The starting design is a helical minibinder of 64 residues that lays its second and third helices against a thioredoxin from Neoptera. All the complexes described here are computed models, and every binding outcome is a prediction drawn from them, not a measurement.

Target sequence: MKKFVRNITSSSNLHKLITIKNNDEFLSKVMNSENPVIVNFHAEWCEPCHILTPKMKELVEHKDNIDLAIVDVENHAELVHTFEVKAVPAVIAVKNGLVVDKFIGLVDTSMIENLINKLDKKI

Starting binder sequence: SKEEFAREFREAARLARKYKREGNREEAAKAILEMMRLLNKNIHLDMTPEEREAYIEEYLRALQ

Computed backbone of the complex, before any changes:
Amino acid sequence: MKKFVRNITSSSNLHKLITIKNNDEFLSKVMNSENPVIVNFHAEWCEPCHILTPKMKELVEHKDNIDLAIVDVENHAELVHTFEVKAVPAVIAVKNGLVVDKFIGLVDTSMIENLINKLDKKI
Amino acid sequence: SKEEFAREFREAARLARKYKREGNREEAAKAILEMMRLLNKNIHLDMTPEEREAYIEEYLRALQ
């Protein structure tokens, strides 16, 4: 049965991962989200970002209650200014429209796992 | 200072409402992001909990 193959899973998981296109989308999908959102600031020239971003996707893949947003710092000067992102990789966590955590520069996997556990303490 | 923050926050909030009414989504978003920036930069100021909650609530209202 091809229906069960991947469509439902793809649909659910894909709308929880957002690459931000503009400031208005950031407000609607991140600051106005009903779920906590982890925001990854990255750039194509950022070598550590190529490892961290896929790992972040993997870590939230099975979390129905946490969203992931990706921001390319080359295209979002207003967001870089707003959150004072002075280095990449950078990660912020947003809950109920407010920043609840922020990591700039040296961000590793264990820091992200701890952040996810803090956001996921509804269980 | 608390006075400078209050002035800048009020202006950003005014612009957010103005641009929303005009349908200028990009400028409204910039104004709302400025409100968030000012909050983040100044939330540690010596404010009463009531003052802090009032500014946060105004920002959250603008965000919607």

On the binder's second helix, Ile32, Leu33 and Met36 cover a largely nonpolar patch that includes target Leu27, Leu79 and Phe83. Around them, binder Arg25, Glu26, Lys30 and Arg37 meet target Asp24, Asn23, Glu78 and His81, respectively. On the third helix, binder Ile56, Tyr59 and Leu60 gather around target Gly97 and Leu98, while binder Leu63 reaches target Leu27, Met31 and Asn32. Each candidate carries mutations in the binder and is compared with the reference, the best design up to that point.

## Position 26

With threonine in place of Glu26, the candidate is expected to be a weaker binder. Glutamate donates no proton but accepts a hydrogen bond from target Asn23, whereas threonine keeps no stable contact. The shorter side chain probably cannot span the gap.

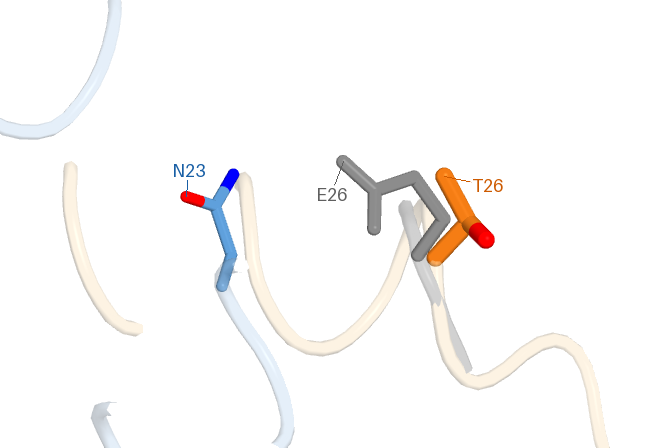
Threonine in place of Glu26 near target Asn23, with the old side chain gray, the new one orange and target residues blue. The close-ups each come from a single predicted structure, whose polar contacts are dashed; some don't hold up in repeat predictions, and the text doesn't count them.

## Positions 30 and 56

Histidine in place of Lys30 and tryptophan in place of Ile56 give a much weaker predicted binder. Histidine adds a hydrogen bond to target Glu78, and tryptophan stays on target Leu98. Elsewhere, binder Met36 gains contacts, but binder Leu33 leaves target Thr82, binder Tyr59 leaves target Leu98, and binder Arg37 loses its hydrogen bond. This rearrangement may outweigh the local gain.

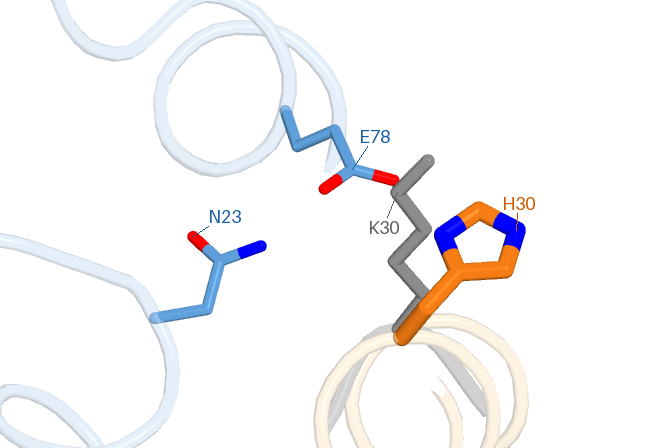
Histidine in place of Lys30, with target Asn23 and Glu78.

## Position 63

Phenylalanine in place of Leu63 is expected to weaken binding greatly. Leucine fits against target Leu27, Met31 and Asn32, and its backbone hydrogen-bonds to the last of these. The candidate cannot be placed reliably on the target, so the idea that a rigid ring fits poorly here remains an inference.

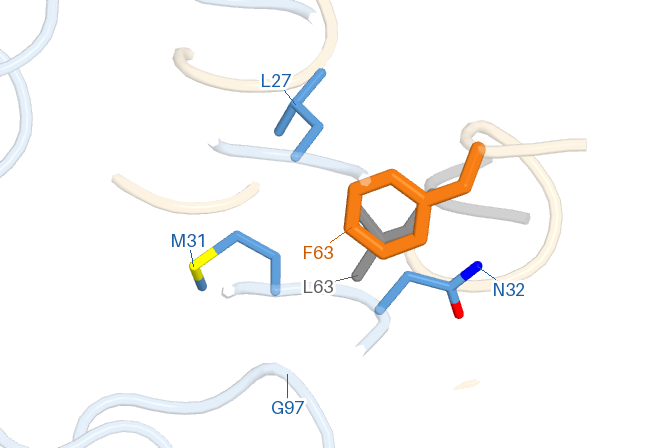
Phenylalanine in place of Leu63, with target Leu27, Met31 and Asn32.

## Positions 34 and 56

The candidate with glutamine in place of Glu34 and tryptophan in place of Ile56 is expected to bind more weakly. Glutamate only grazes target His81, and glutamine makes no lasting contact. Tryptophan keeps target Leu98, but binder Tyr59 again loses it, despite gains at binder Ala29 and Met36. The repeated loss suggests that the bulky indole displaces its neighbor, although tryptophan is never tested alone here.

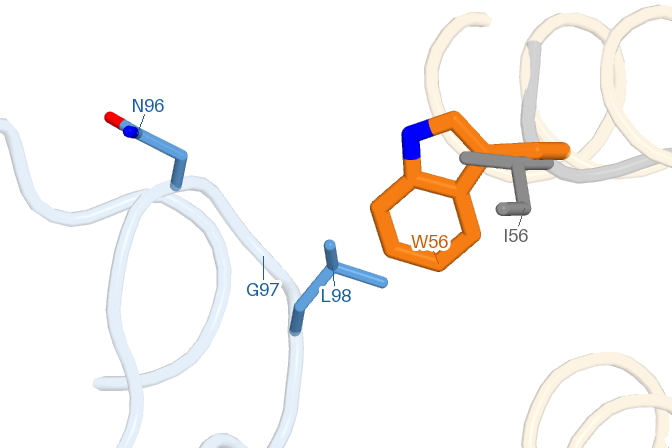
Tryptophan in place of Ile56, with target Asn96, Gly97 and Leu98.

## Positions 25 and 29

Lysine in place of Arg25, together with threonine in place of Ala29, lowers the predicted affinity. Threonine keeps alanine's contact with target Asn23, reaches target Leu27 and hydrogen-bonds to target Asp24. Lysine, however, scarcely meets that aspartate, with which arginine forms a salt bridge. Conserving a charge does not necessarily conserve an ion pair.

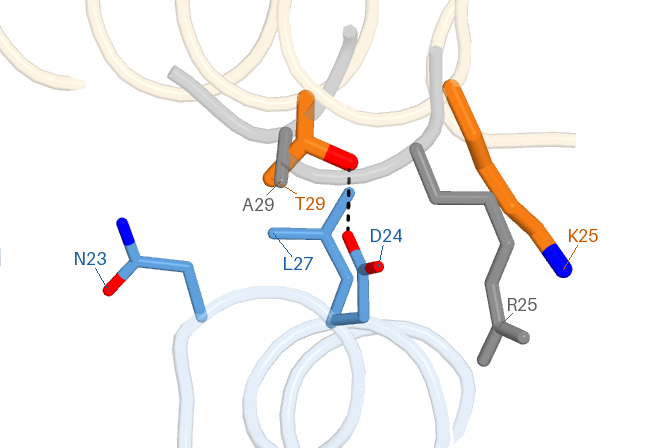
Lysine in place of Arg25 and threonine in place of Ala29, with target Asn23, Asp24 and Leu27.

## Positions 29 and 36

With tyrosine in place of Ala29 and tryptophan in place of Met36, a far weaker binder is expected. In the reference, alanine lies against target Asn23, and methionine against target Phe83 and Leu98. No dependable arrangement emerges for the candidate. Two large rings on one helical face plausibly hold it off the target, but their effects cannot be separated.

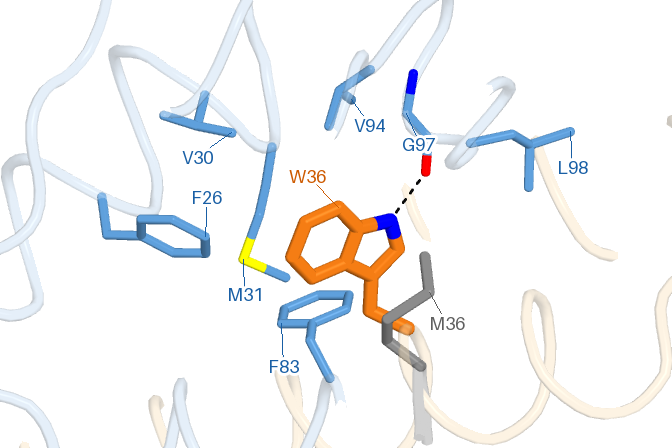
Tryptophan in place of Met36, with target residues including Met31, Phe83 and Leu98.

## Position 25

Histidine in place of Arg25 is expected to make a weaker binder. The salt bridge to target Asp24 dwindles to a glancing contact. Histidine is shorter and mostly uncharged at neutral pH, and together with the lysine result this suggests that the site favors arginine's reach and broad, charged guanidinium group.

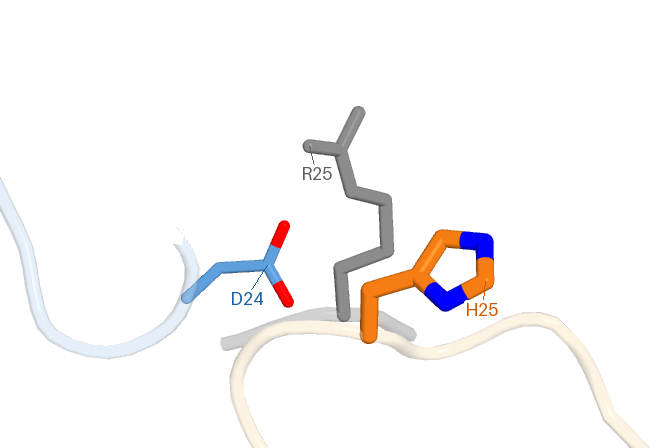
Histidine in place of Arg25, with target Asp24.

## Positions 25 and 63

Combining glutamine in place of Arg25 with valine in place of Leu63 sharply reduces predicted binding. The candidate's position on the target is uncertain, so its contacts are unknown. Neutral glutamine cannot form the salt bridge to target Asp24, and valine may fall short of the surface around target Met31 that leucine covers.

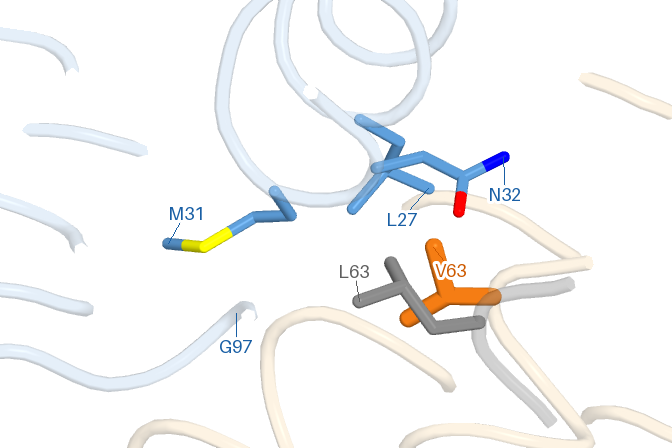
Valine in place of Leu63, with target Leu27, Met31 and Asn32.

## Positions 30 and 33

Glutamine in place of Lys30 and alanine in place of Leu33 are expected to yield a much weaker binder. Lysine lies along target Glu78, while leucine sits among target Asn23, Leu27, Leu79 and Thr82. The candidate has no trustworthy bound structure. Trimming leucine to a methyl group probably hollows out the interface, and the lost charge may add to the cost.

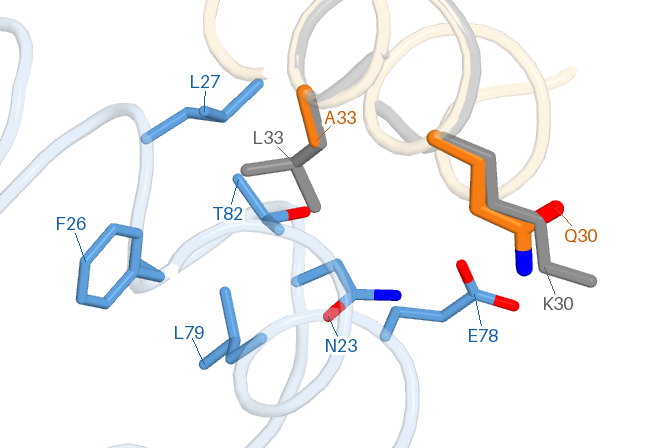
Glutamine in place of Lys30 and alanine in place of Leu33, overlaid on the earlier design's pose, with target Leu27, Glu78, Leu79 and Thr82.

## Position 40

With leucine in place of Asn40, the candidate is expected to be a stronger binder. Asparagine only brushes target Phe83 and Val99, whereas leucine settles against both, presumably burying nonpolar surface that suits an amide poorly. Binder Lys30 also gains a salt bridge to target Glu78, and contact with target Thr82 passes from binder Leu33 to binder Met36. This candidate becomes the reference.

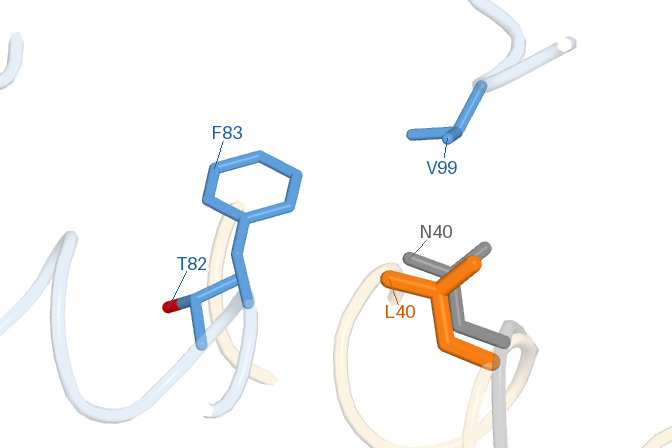
Leucine in place of Asn40, with target Thr82, Phe83 and Val99.

## Positions 29 and 36

Valine in place of Ala29 and isoleucine in place of Met36 give a stronger predicted binder. Valine adds target Leu27 to alanine's contacts with target Asn23 and Asp24. Isoleucine touches target Met31, Thr82 and Phe83, as methionine does in the reference, perhaps with less flexibility to lose on binding. Binder Lys30 gives up its salt bridge, and binder Leu33 its contact with target Leu27. Neither mutation can be credited alone, and both are carried forward.

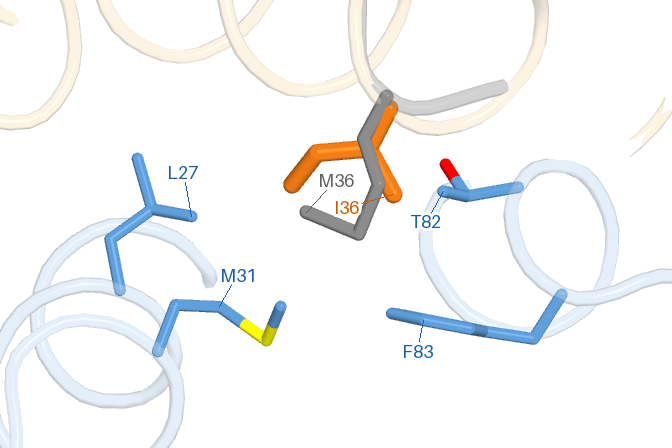
Isoleucine in place of Met36, with target Leu27, Met31, Thr82 and Phe83.

## Position 56

Threonine in place of Ile56 leaves the expected binding about the same. Both of these beta-branched residues rest on target Leu98, so the contact appears to tolerate a smaller, more polar side chain. The reference keeps isoleucine.

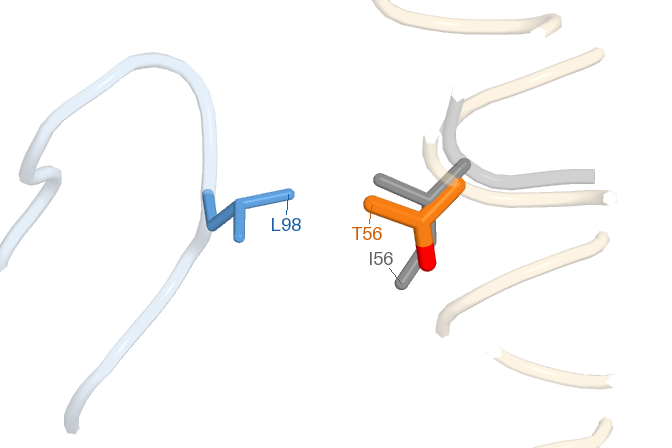
Threonine in place of Ile56, with target Leu98.

## Position 33

Phenylalanine in place of Leu33 makes a weaker predicted binder. Leucine touches target Asn23 and Leu79, and the ring extends this to target Phe26, Leu27, Glu78 and Thr82. The wider contacts do not explain the result. Crowding is one possibility, since touching more residues need not mean fitting them better.

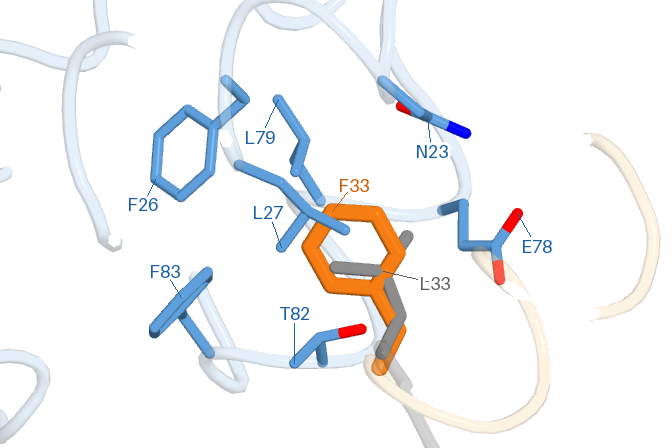
Phenylalanine in place of Leu33, with target residues including Asn23, Phe26, Leu27 and Leu79.

## Positions 29 and 36

The candidate bearing tryptophan in place of Val29 and tyrosine in place of Ile36 is expected to bind far more weakly. Valine fits against target Asn23, Asp24 and Leu27, and isoleucine against target Met31, Thr82 and Phe83. As with the earlier aromatic pair, no reliable complex results, which suggests that at least one site lacks room for a large ring.

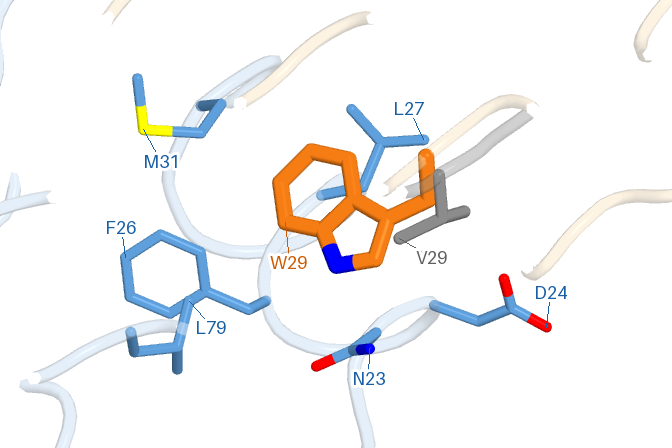
Tryptophan in place of Val29, with target residues including Asn23, Asp24 and Leu27.

## Positions 37 and 40

With methionine in place of Arg37 and phenylalanine in place of Leu40, predicted binding falls steeply. Methionine retains arginine's contacts with target His81 and Thr82. Phenylalanine retains target Phe83 and Val99 and adds target Lys102, while binder Tyr59 loses target Leu98. These modest shifts do not account for so large a drop, and either the lost charge or the added bulk could contribute.

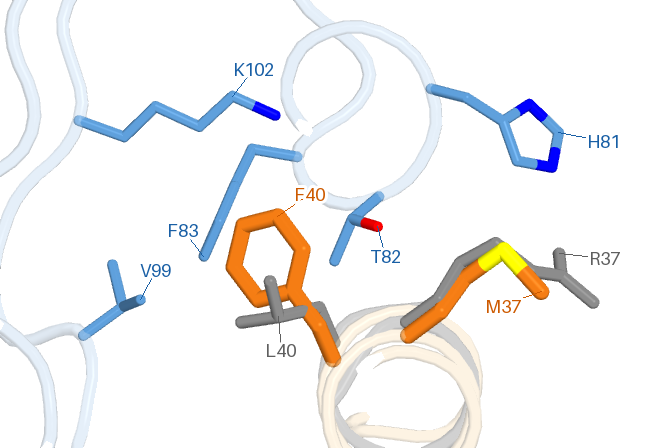
Methionine in place of Arg37 and phenylalanine in place of Leu40, with target His81, Thr82, Phe83, Val99 and Lys102.

## Positions 1 and 29

Glycine in place of Ser1 and alanine in place of Val29 are expected to produce a stronger binder. Neither residue at position 1 makes a lasting target contact. Alanine relinquishes target Leu27, which binder Leu33 regains, and the salt bridge from binder Lys30 to target Glu78 returns. The smaller residue may let the helix seat better, though an effect of glycine cannot be excluded. Both mutations enter the reference, and the result hints that the earlier paired gain comes from binder Ile36.

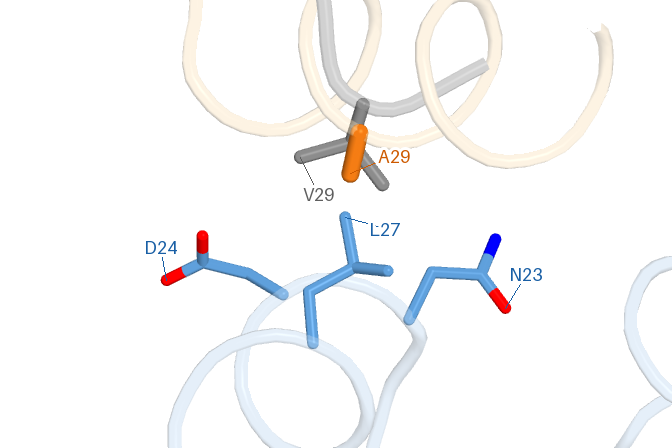
Alanine in place of Val29, with target Asn23, Asp24 and Leu27.

## Position 37

Proline in place of Arg37 gives a far weaker predicted binder. Arginine lies against target His81 and Thr82, while the candidate cannot be positioned with any certainty. Proline lacks the backbone amide hydrogen that a helix needs, and it probably distorts the segment carrying much of the interface.

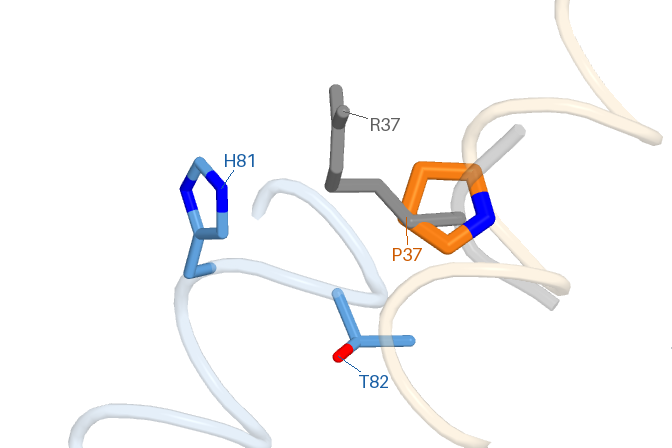
Proline in place of Arg37, overlaid on the earlier design's pose, with target His81 and Thr82.

## Position 40

With tryptophan in place of Leu40, a weaker binder is expected. The indole keeps target Val99 and reaches target Lys102, but it loses leucine's contact with target Phe83. It seems too large for the spot that leucine occupies, and the reference is retained.

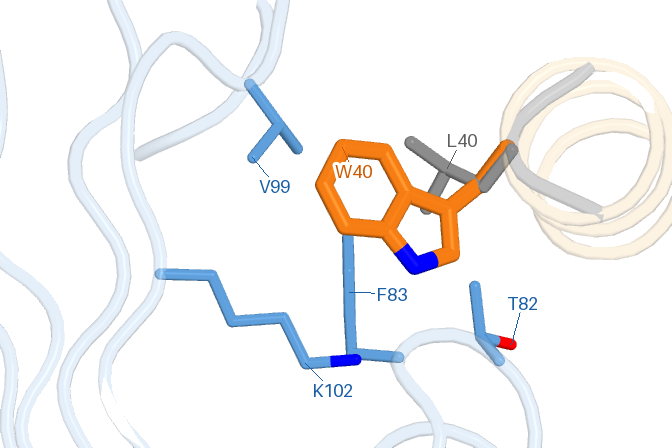
Tryptophan in place of Leu40, with target Thr82, Phe83, Val99 and Lys102.

## The resulting design

The best design overall has glycine in place of Ser1, isoleucine in place of Met36 and leucine in place of Asn40. It is expected to be a far stronger binder than the starting design, and its interface is modeled with confidence.

Final binder sequence: GKEEFAREFREAARLARKYKREGNREEAAKAILEMIRLLLKNIHLDMTPEEREAYIEEYLRALQ

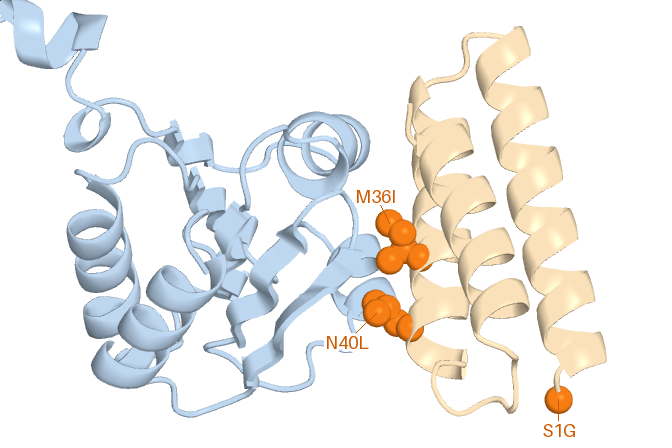
The whole final complex, with the target pale blue, the binder pale orange and side chains that differ from the start as orange spheres.

The predictions favor a binder with an aliphatic center of moderate size. Binder Ile32, Leu33 and Leu63 surround target Leu27, binder Ile36 lies across target Met31, Thr82 and Phe83, and binder Leu40, the one gain shown by a single mutation, extends the patch to target Val99. Alanine suffices at binder position 29, and position 56 accepts isoleucine or threonine.

At the rim, the models favor long polar side chains: binder Arg25 for target Asp24, binder Lys30 for target Glu78, binder Arg37 beside target His81, and glutamate over threonine at binder position 26. Binder Tyr59 hydrogen-bonds to the backbone of target Gly97, although no mutation tests it. The predictions argue against shortening binder Leu33 or Leu63, breaking the salt bridge to target Asp24, placing proline in the second helix, and adding large aromatic rings at binder positions 29, 33, 36, 40, 56 or 63, with the caution that several of these changes are seen only in pairs.